The target was an HTH merR-type domain-containing protein.

Target sequence: MTIAEVSRKYNLSADTLRYYERIGLIPTVHRSKSGIRDYTVEDCAWVEFAKCMRGAGIQVEALIEYVSLFQQGEDTTEARKQILIEQRELLLERMEEMRQTLERLNSKIDRYEQTVAVAEQKLRRE

Starting minibinder sequence: MTREELEELLEDIGVANFKISKGFLKALKKQGIITEKERAQLLDDSVQAVVDTNDAILKGFDAANQ

This is the structural model for those sequences.
């Protein structure tokens, strides 16, 4: 697939795809004999993986390390798993912070509704 | 300047920005000015800022050369 086709398929600009490749978020993309990027099925799987993981908030450096370890070979399976475990722990921490924020927001909304309801009821009686 | 020349310039600037940001944030963390959590988040933010900025510049370039 051309970079333009991949860009449309995954809704990432061609510049983003090149930038990700150059900083190591995506492995070096396969090239045709003329030197033009020719994304294989594997290259596209890496694009999808990077997009999905970045969308979930996985740290850029963690993804770069993960890609680097994968390129070193199959003996890095446990190290790669450990990266994902650490990122899962960070994600769980963020979810708990968001849960606490939501709880506080819900409390403010409940108090606002009570305040408005009491004020409206007073107006109706008077 | 052609669109292709602009794309290459923005790509090179983006890579330089990543390297500089990484080094600068590491130095701030070492001096105790920011935490490791803040360092990692700020680096992530800088990567997204490059993506968003480059997309906006190219969109503006395309509109000006319609």
């Amino acid at each position: 697939m051309t970079i333009a086709e991949v860009s449309r398929k995954y809704n990432l600009s061609a510049d983003t795809l090149r930038y990700y490749e150059r900083i190591g978020l995506i492995p070096t993309v396969h090239r045709s004999k003329s030197g033009i990027r020719d994304y294989t099925v594997e290259d596209c799987a890496w694009v999808e993986f990077a997009k999905c993981m970045r969308g979930a908030g996985i740290q850029v450096e963690a993804l770069i390390e993960y890609v680097s370890l994968f390129q070193q070979g199959e003996d890095t399976t446990e190290a790669r798993k450990q990266i994902l475990i650490e990122q899962r722990e960070l994600l769980l921490e963020r979810m708990e912070e968001m849960r606490q924020t939501l709880e506080r927001l819900n409390s403010k909304i409940d108090r606002y509704e009570q305040t408005v309801a009491v004020a409206e009821q007073k107006l109706r009686r008077e | 300047m052609t669109r292709e020349e602009l794309e290459e310039l923005l790509e090179d600037i983006g890579v330089a920005n990543f390297k500089i940001s990484k080094g600068f944030l590491k130095a701030l963390k070492k001096q105790g000015i920011i935490t490791e959590k803040e360092r990692a988040q700020l680096l992530d933010d800088s990567v997204q800022a490059v993506v968003d900025t480059n997309d906006a510049i190219l969109k503006g370039f395309d509109a000006a050369n319609q």

All structures and outcomes described here were computed predictions, and none was checked by experiment.

## Mutant 1: positions 16, 22 and 50

Changing the binder's alanine 16 to lysine, lysine 22 to tyrosine and valine 50 to isoleucine brought a decline in predicted affinity. On the first helix, Lys16 made no steady target contact, like the alanine before it, and Tyr22 replaced a salt bridge to target Glu61 with a hydrogen bond and packing. On the second helix, Ile50 still lay against target Tyr19. Elsewhere, binder Phe18 and Leu43 lost their packing with target Val60 and Glu61, respectively. No single substitution could be blamed, and the starting sequence remained the working design.

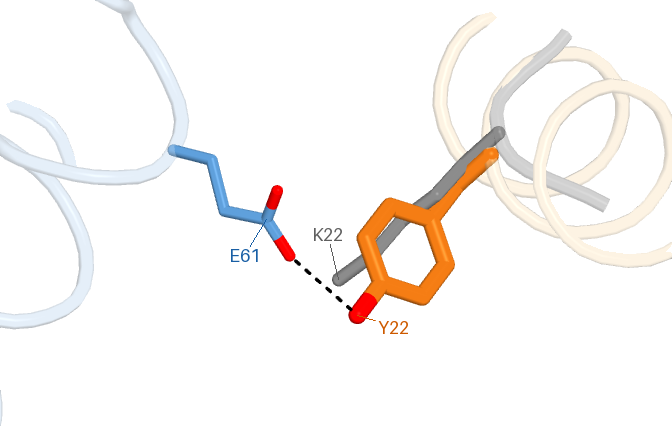
Lysine 22 to tyrosine beside target Glu61, with the old side chain gray, the new one orange and the target residue blue. Each close-up shows one of several predicted models, with close polar atoms joined by dashes; some don't hold up in repeat predictions, and the text doesn't count them.

## Mutant 2: position 11

Glutamate 11 to lysine was predicted to make the binder far looser. Glu11, on the first helix, had rested against target Arg18 and Arg22 and formed a salt bridge with the latter. The mutant could not be placed reliably on the target, plausibly because it lost that ion pair and set a positive charge beside the arginines. It was discarded.

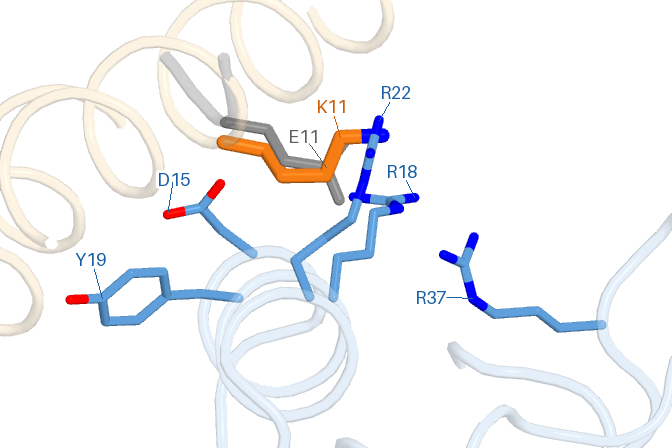
Glutamate 11 to lysine, with target Asp15, Arg18, Tyr19, Arg22 and Arg37.

## Mutant 3: positions 7, 18 and 40

Glutamate 7 to isoleucine, phenylalanine 18 to asparagine and alanine 40 to leucine together placed the binder far below the working design in predicted affinity. Glu7 had paired with target Arg18, Phe18 had covered target Ile23, Val60 and Ile64, and Ala40 had touched target Gln59. With no dependable model of the complex, the effects could not be separated, and all three substitutions were dropped.

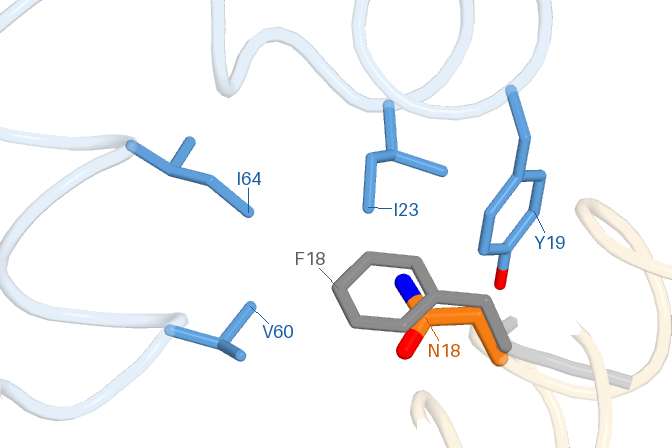
Phenylalanine 18 to asparagine, with target Tyr19, Ile23, Val60 and Ile64.

## Mutant 4: positions 15, 44 and 51

Once valine 15 to glycine, aspartate 44 to tryptophan and valine 51 to histidine were introduced, modelled binding became much weaker. Val15 had leaned on target Arg22, and Val51 on target Thr16 and Tyr19. Asp44, on the second helix, had made a salt bridge to target Arg54 and a hydrogen bond to the backbone of target Val60. Disturbing any of these could have mattered. The mutant had no clear binding mode and was set aside.

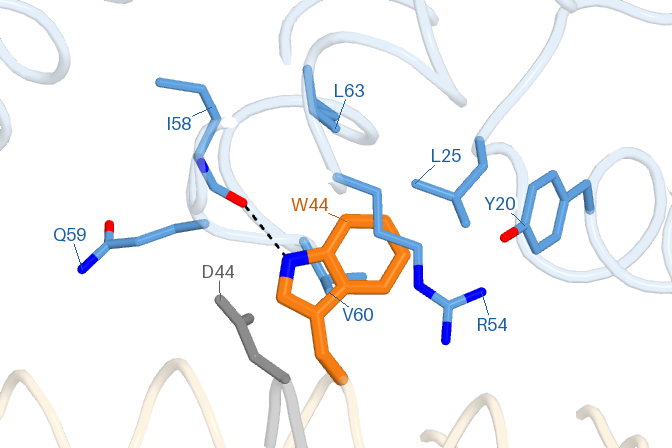
Aspartate 44 to tryptophan, with target residues including Arg54, Gln59 and Val60.

## Mutant 5: position 43

Predicted affinity after leucine 43 to serine showed no real departure from the working design. Leu43, on the second helix, had packed against target Glu61. Serine offered that residue a hydrogen bond instead, while binder Lys22 lost its salt bridge to it. Gains and losses may have balanced, and leucine was retained.

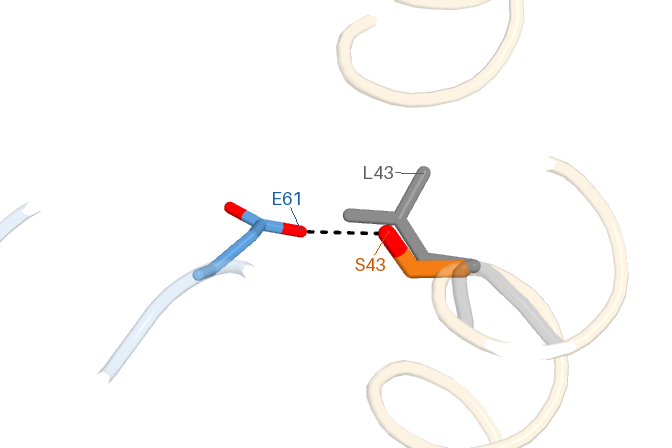
Leucine 43 to serine, beside target Glu61.

## Mutant 6: position 11

Glutamate 11 to tyrosine was expected to give a far looser binder. No trustworthy bound arrangement emerged. Tyrosine could in principle lie against target Arg18 and Arg22, but it could not replace the salt bridge. Since neutral and positive replacements both fared badly, the negative charge itself seemed important, and Glu11 stayed.

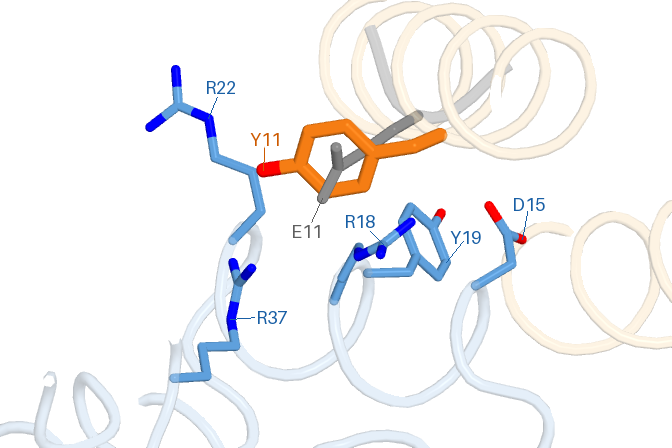
Glutamate 11 to tyrosine, with target residues including Arg18 and Arg22.

## Mutant 7: position 43

The prediction placed leucine 43 to phenylalanine about level with the working design. The ring kept the contact with target Glu61, although the salt bridge from binder Lys22 and some packing against target Ile23 and Val60 were lost. Position 43 thus appeared to tolerate both small polar and large aromatic side chains. Leucine again stayed.

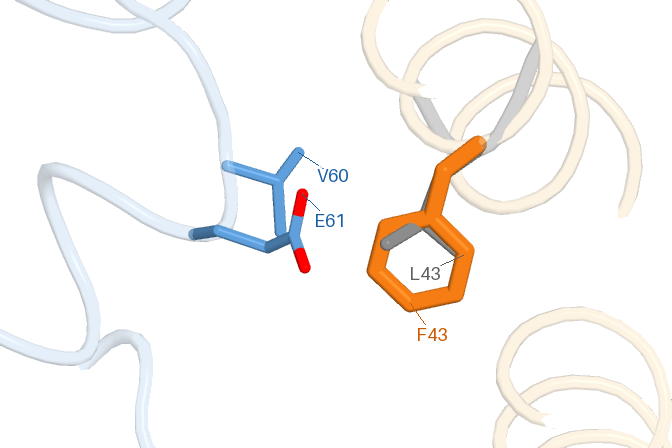
Leucine 43 to phenylalanine, with target Val60 and Glu61.

## Mutant 8: position 18

With phenylalanine 18 changed to aspartate, the binder became far weaker in the prediction. Its position on the target was no longer well defined. The phenyl ring had reached from the first helix to the nonpolar patch of target Ile23, Val60 and Ile64, where a short, strongly hydrated carboxylate was probably costly to bury. Phe18 was kept.

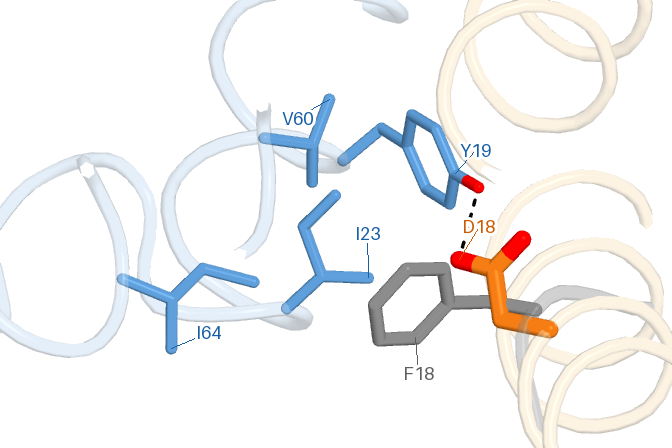
Phenylalanine 18 to aspartate, with target Tyr19, Ile23, Val60 and Ile64.

## Mutant 9: position 44

Aspartate 44 to glutamine produced a decline in computed affinity. The bound geometry became uncertain. Glutamine could still form hydrogen bonds, but it lacked the charge to pair with target Arg54, and its extra length may have fitted poorly against target Gln59 and Val60. The substitution was rejected.

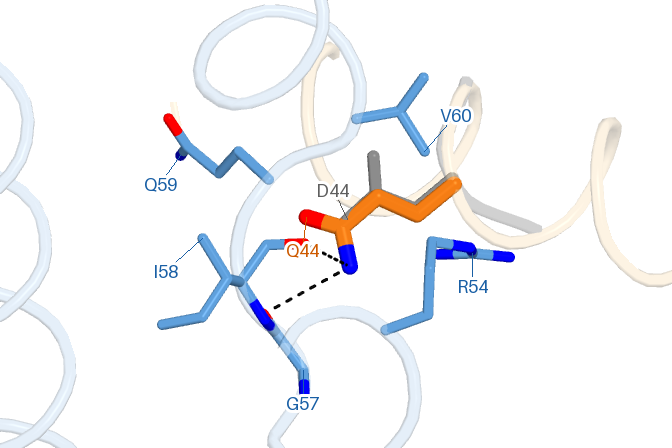
Aspartate 44 to glutamine, with target Arg54 and Gly57 through Val60.

## Mutant 10: position 44

Aspartate 44 to glutamate was predicted to loosen binding greatly. Although the charge was preserved, no reliable complex was obtained. This suggested that aspartate's reach mattered: one more methylene group may have prevented the carboxylate from meeting both target Arg54 and the backbone of target Val60. Asp44 remained.

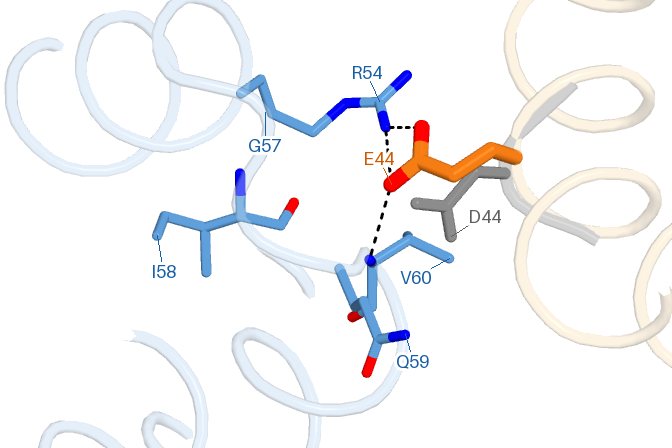
Aspartate 44 to glutamate, with target Arg54 and Gly57 through Val60.

## Mutant 11: position 50

Modelling placed valine 50 to tyrosine below the working design. Both side chains lay against target Tyr19, so the contacts did not explain the decline. The larger ring found no additional partner, and valine was retained.

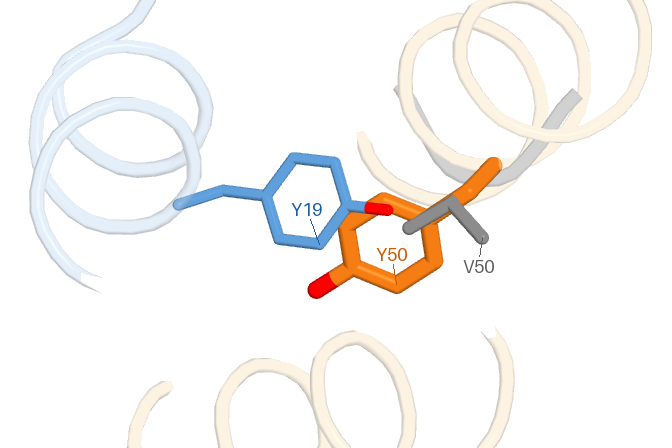
Valine 50 to tyrosine, beside target Tyr19.

## Mutant 12: position 40

Once alanine 40 to threonine was introduced, predicted binding was neither appreciably tighter nor weaker. Threonine preserved the packing of this second-helix position against target Gln59 and added a hydrogen bond to it. That bond may only have replaced similar ones with water. The working design was unchanged.

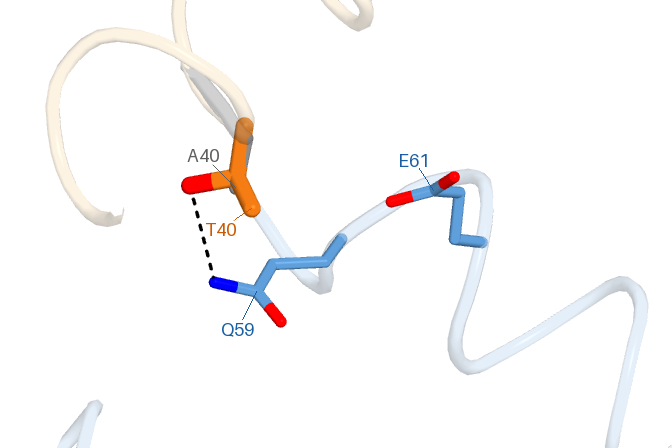
Alanine 40 to threonine, with target Gln59 and Glu61.

## Mutant 13: position 22

Changing the binder's lysine 22 to arginine brought an improvement in predicted affinity. Lysine had formed a salt bridge with target Glu61, whereas arginine, though still positive, only grazed that residue. The contacts therefore did not account for the gain. This mutant became the working design.

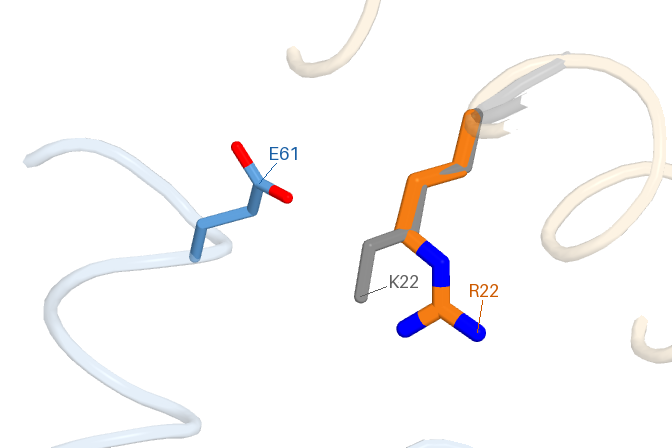
Binder lysine 22 to arginine, beside target Glu61.

## Mutant 14: position 22

Changing the binder's arginine 22 to alanine was expected to make it looser than the new working design. The glancing contact with target Glu61 disappeared, and alanine found no steady partner. A positive charge near that glutamate may have helped even without a close ion pair. The arginine was kept.

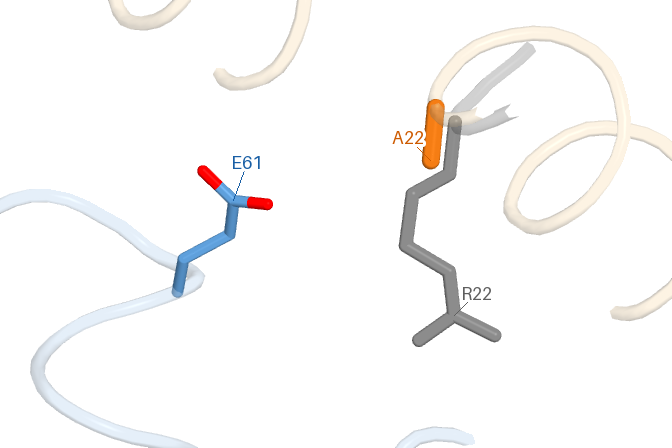
Binder arginine 22 to alanine, beside target Glu61.

## Mutant 15: positions 15, 37 and 44

Valine 15 to glutamine, lysine 37 to tyrosine and aspartate 44 to glutamate put computed affinity far below that of the working design. Val15 had touched target Arg22, while Lys37 and Asp44 had formed salt bridges with target Glu97 and Arg54, respectively. The mutant's own contacts were too uncertain to read. Glu44 had been very damaging alone and might have sufficed here, but the other substitutions were never isolated. None was carried forward.

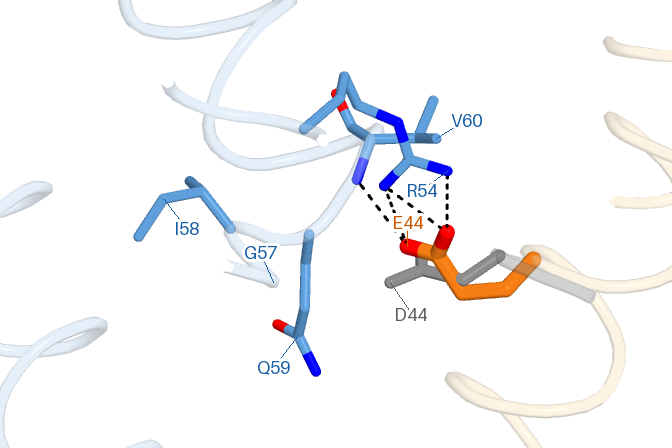
Aspartate 44 to glutamate, near target Arg54, Gln59 and Val60.

## Mutant 16: position 40

With alanine 40 changed to histidine, the binder became tighter in the model. Alanine had reached only target Gln59, while histidine lay against both Gln59 and Glu61. Its polar ring probably suited these polar neighbours and spanned a surface that threonine had not. His40 joined Arg22 in the working design.

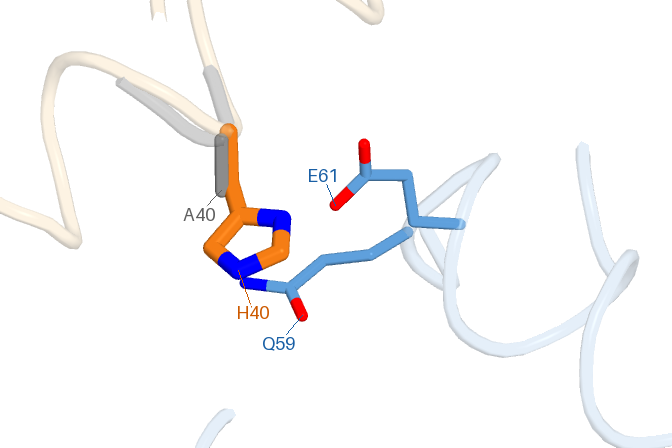
Alanine 40 to histidine, with target Gln59 and Glu61.

## Mutant 17: positions 12, 14 and 50

Aspartate 12 to glutamate, glycine 14 to serine and valine 50 to threonine together improved predicted affinity. On the first helix, Glu12 maintained the salt bridge to target Arg22, and Ser14 settled against target Tyr19, which glycine had scarcely reached. Thr50 contacted the same tyrosine, as valine had. Fuller packing around that ring may have helped, but no substitution could be credited alone. All three were kept.

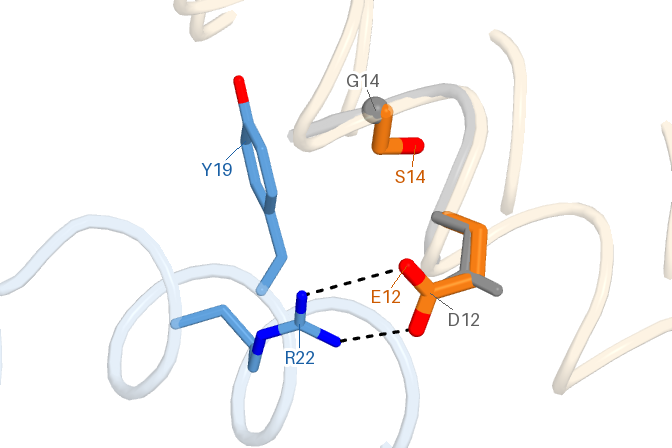
Aspartate 12 to glutamate and glycine 14 to serine, with target Tyr19 and Arg22.

## The resulting design

Mutant 17 was the best design overall, with predicted binding far stronger than at the start. It carried Glu12, Ser14, Arg22, His40 and Thr50.

Final sequence: MTREELEELLEEISVANFKISRGFLKALKKQGIITEKERHQLLDDSVQATVDTNDAILKGFDAANQ

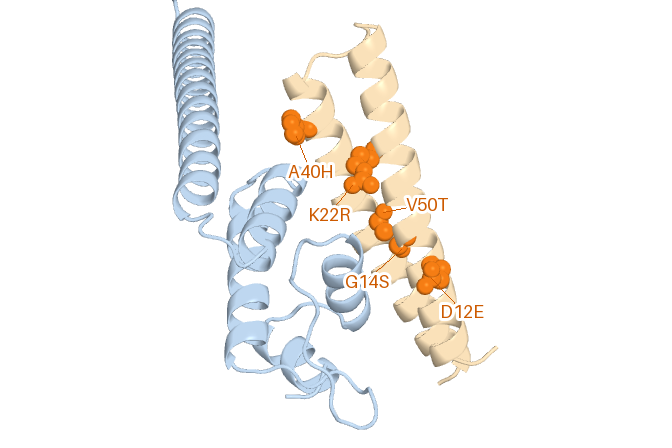
The whole final complex, with the target pale blue, the binder pale orange and the side chains that differ from the start as orange spheres.

The predictions favored a binder with three main anchors: a negative charge at position 11 for target Arg18 and Arg22, a large nonpolar side chain at 18 for target Ile23, Val60 and Ile64, and specifically aspartate at 44 for the target's Arg54 and Val60 backbone. Around target Gln59 and Glu61, they preferred histidine at binder position 40 and arginine at 22, while position 43 was permissive. Compact side chains at binder positions 14, 50 and 51 lay against target Tyr19 in the best design, although their separate contributions were unresolved.

The changes to avoid, on these predictions, were removing or reversing the charge at binder position 11, putting a carboxylate at 18, using a longer side chain at 44, trimming 22 to alanine and placing a bulky ring at 50.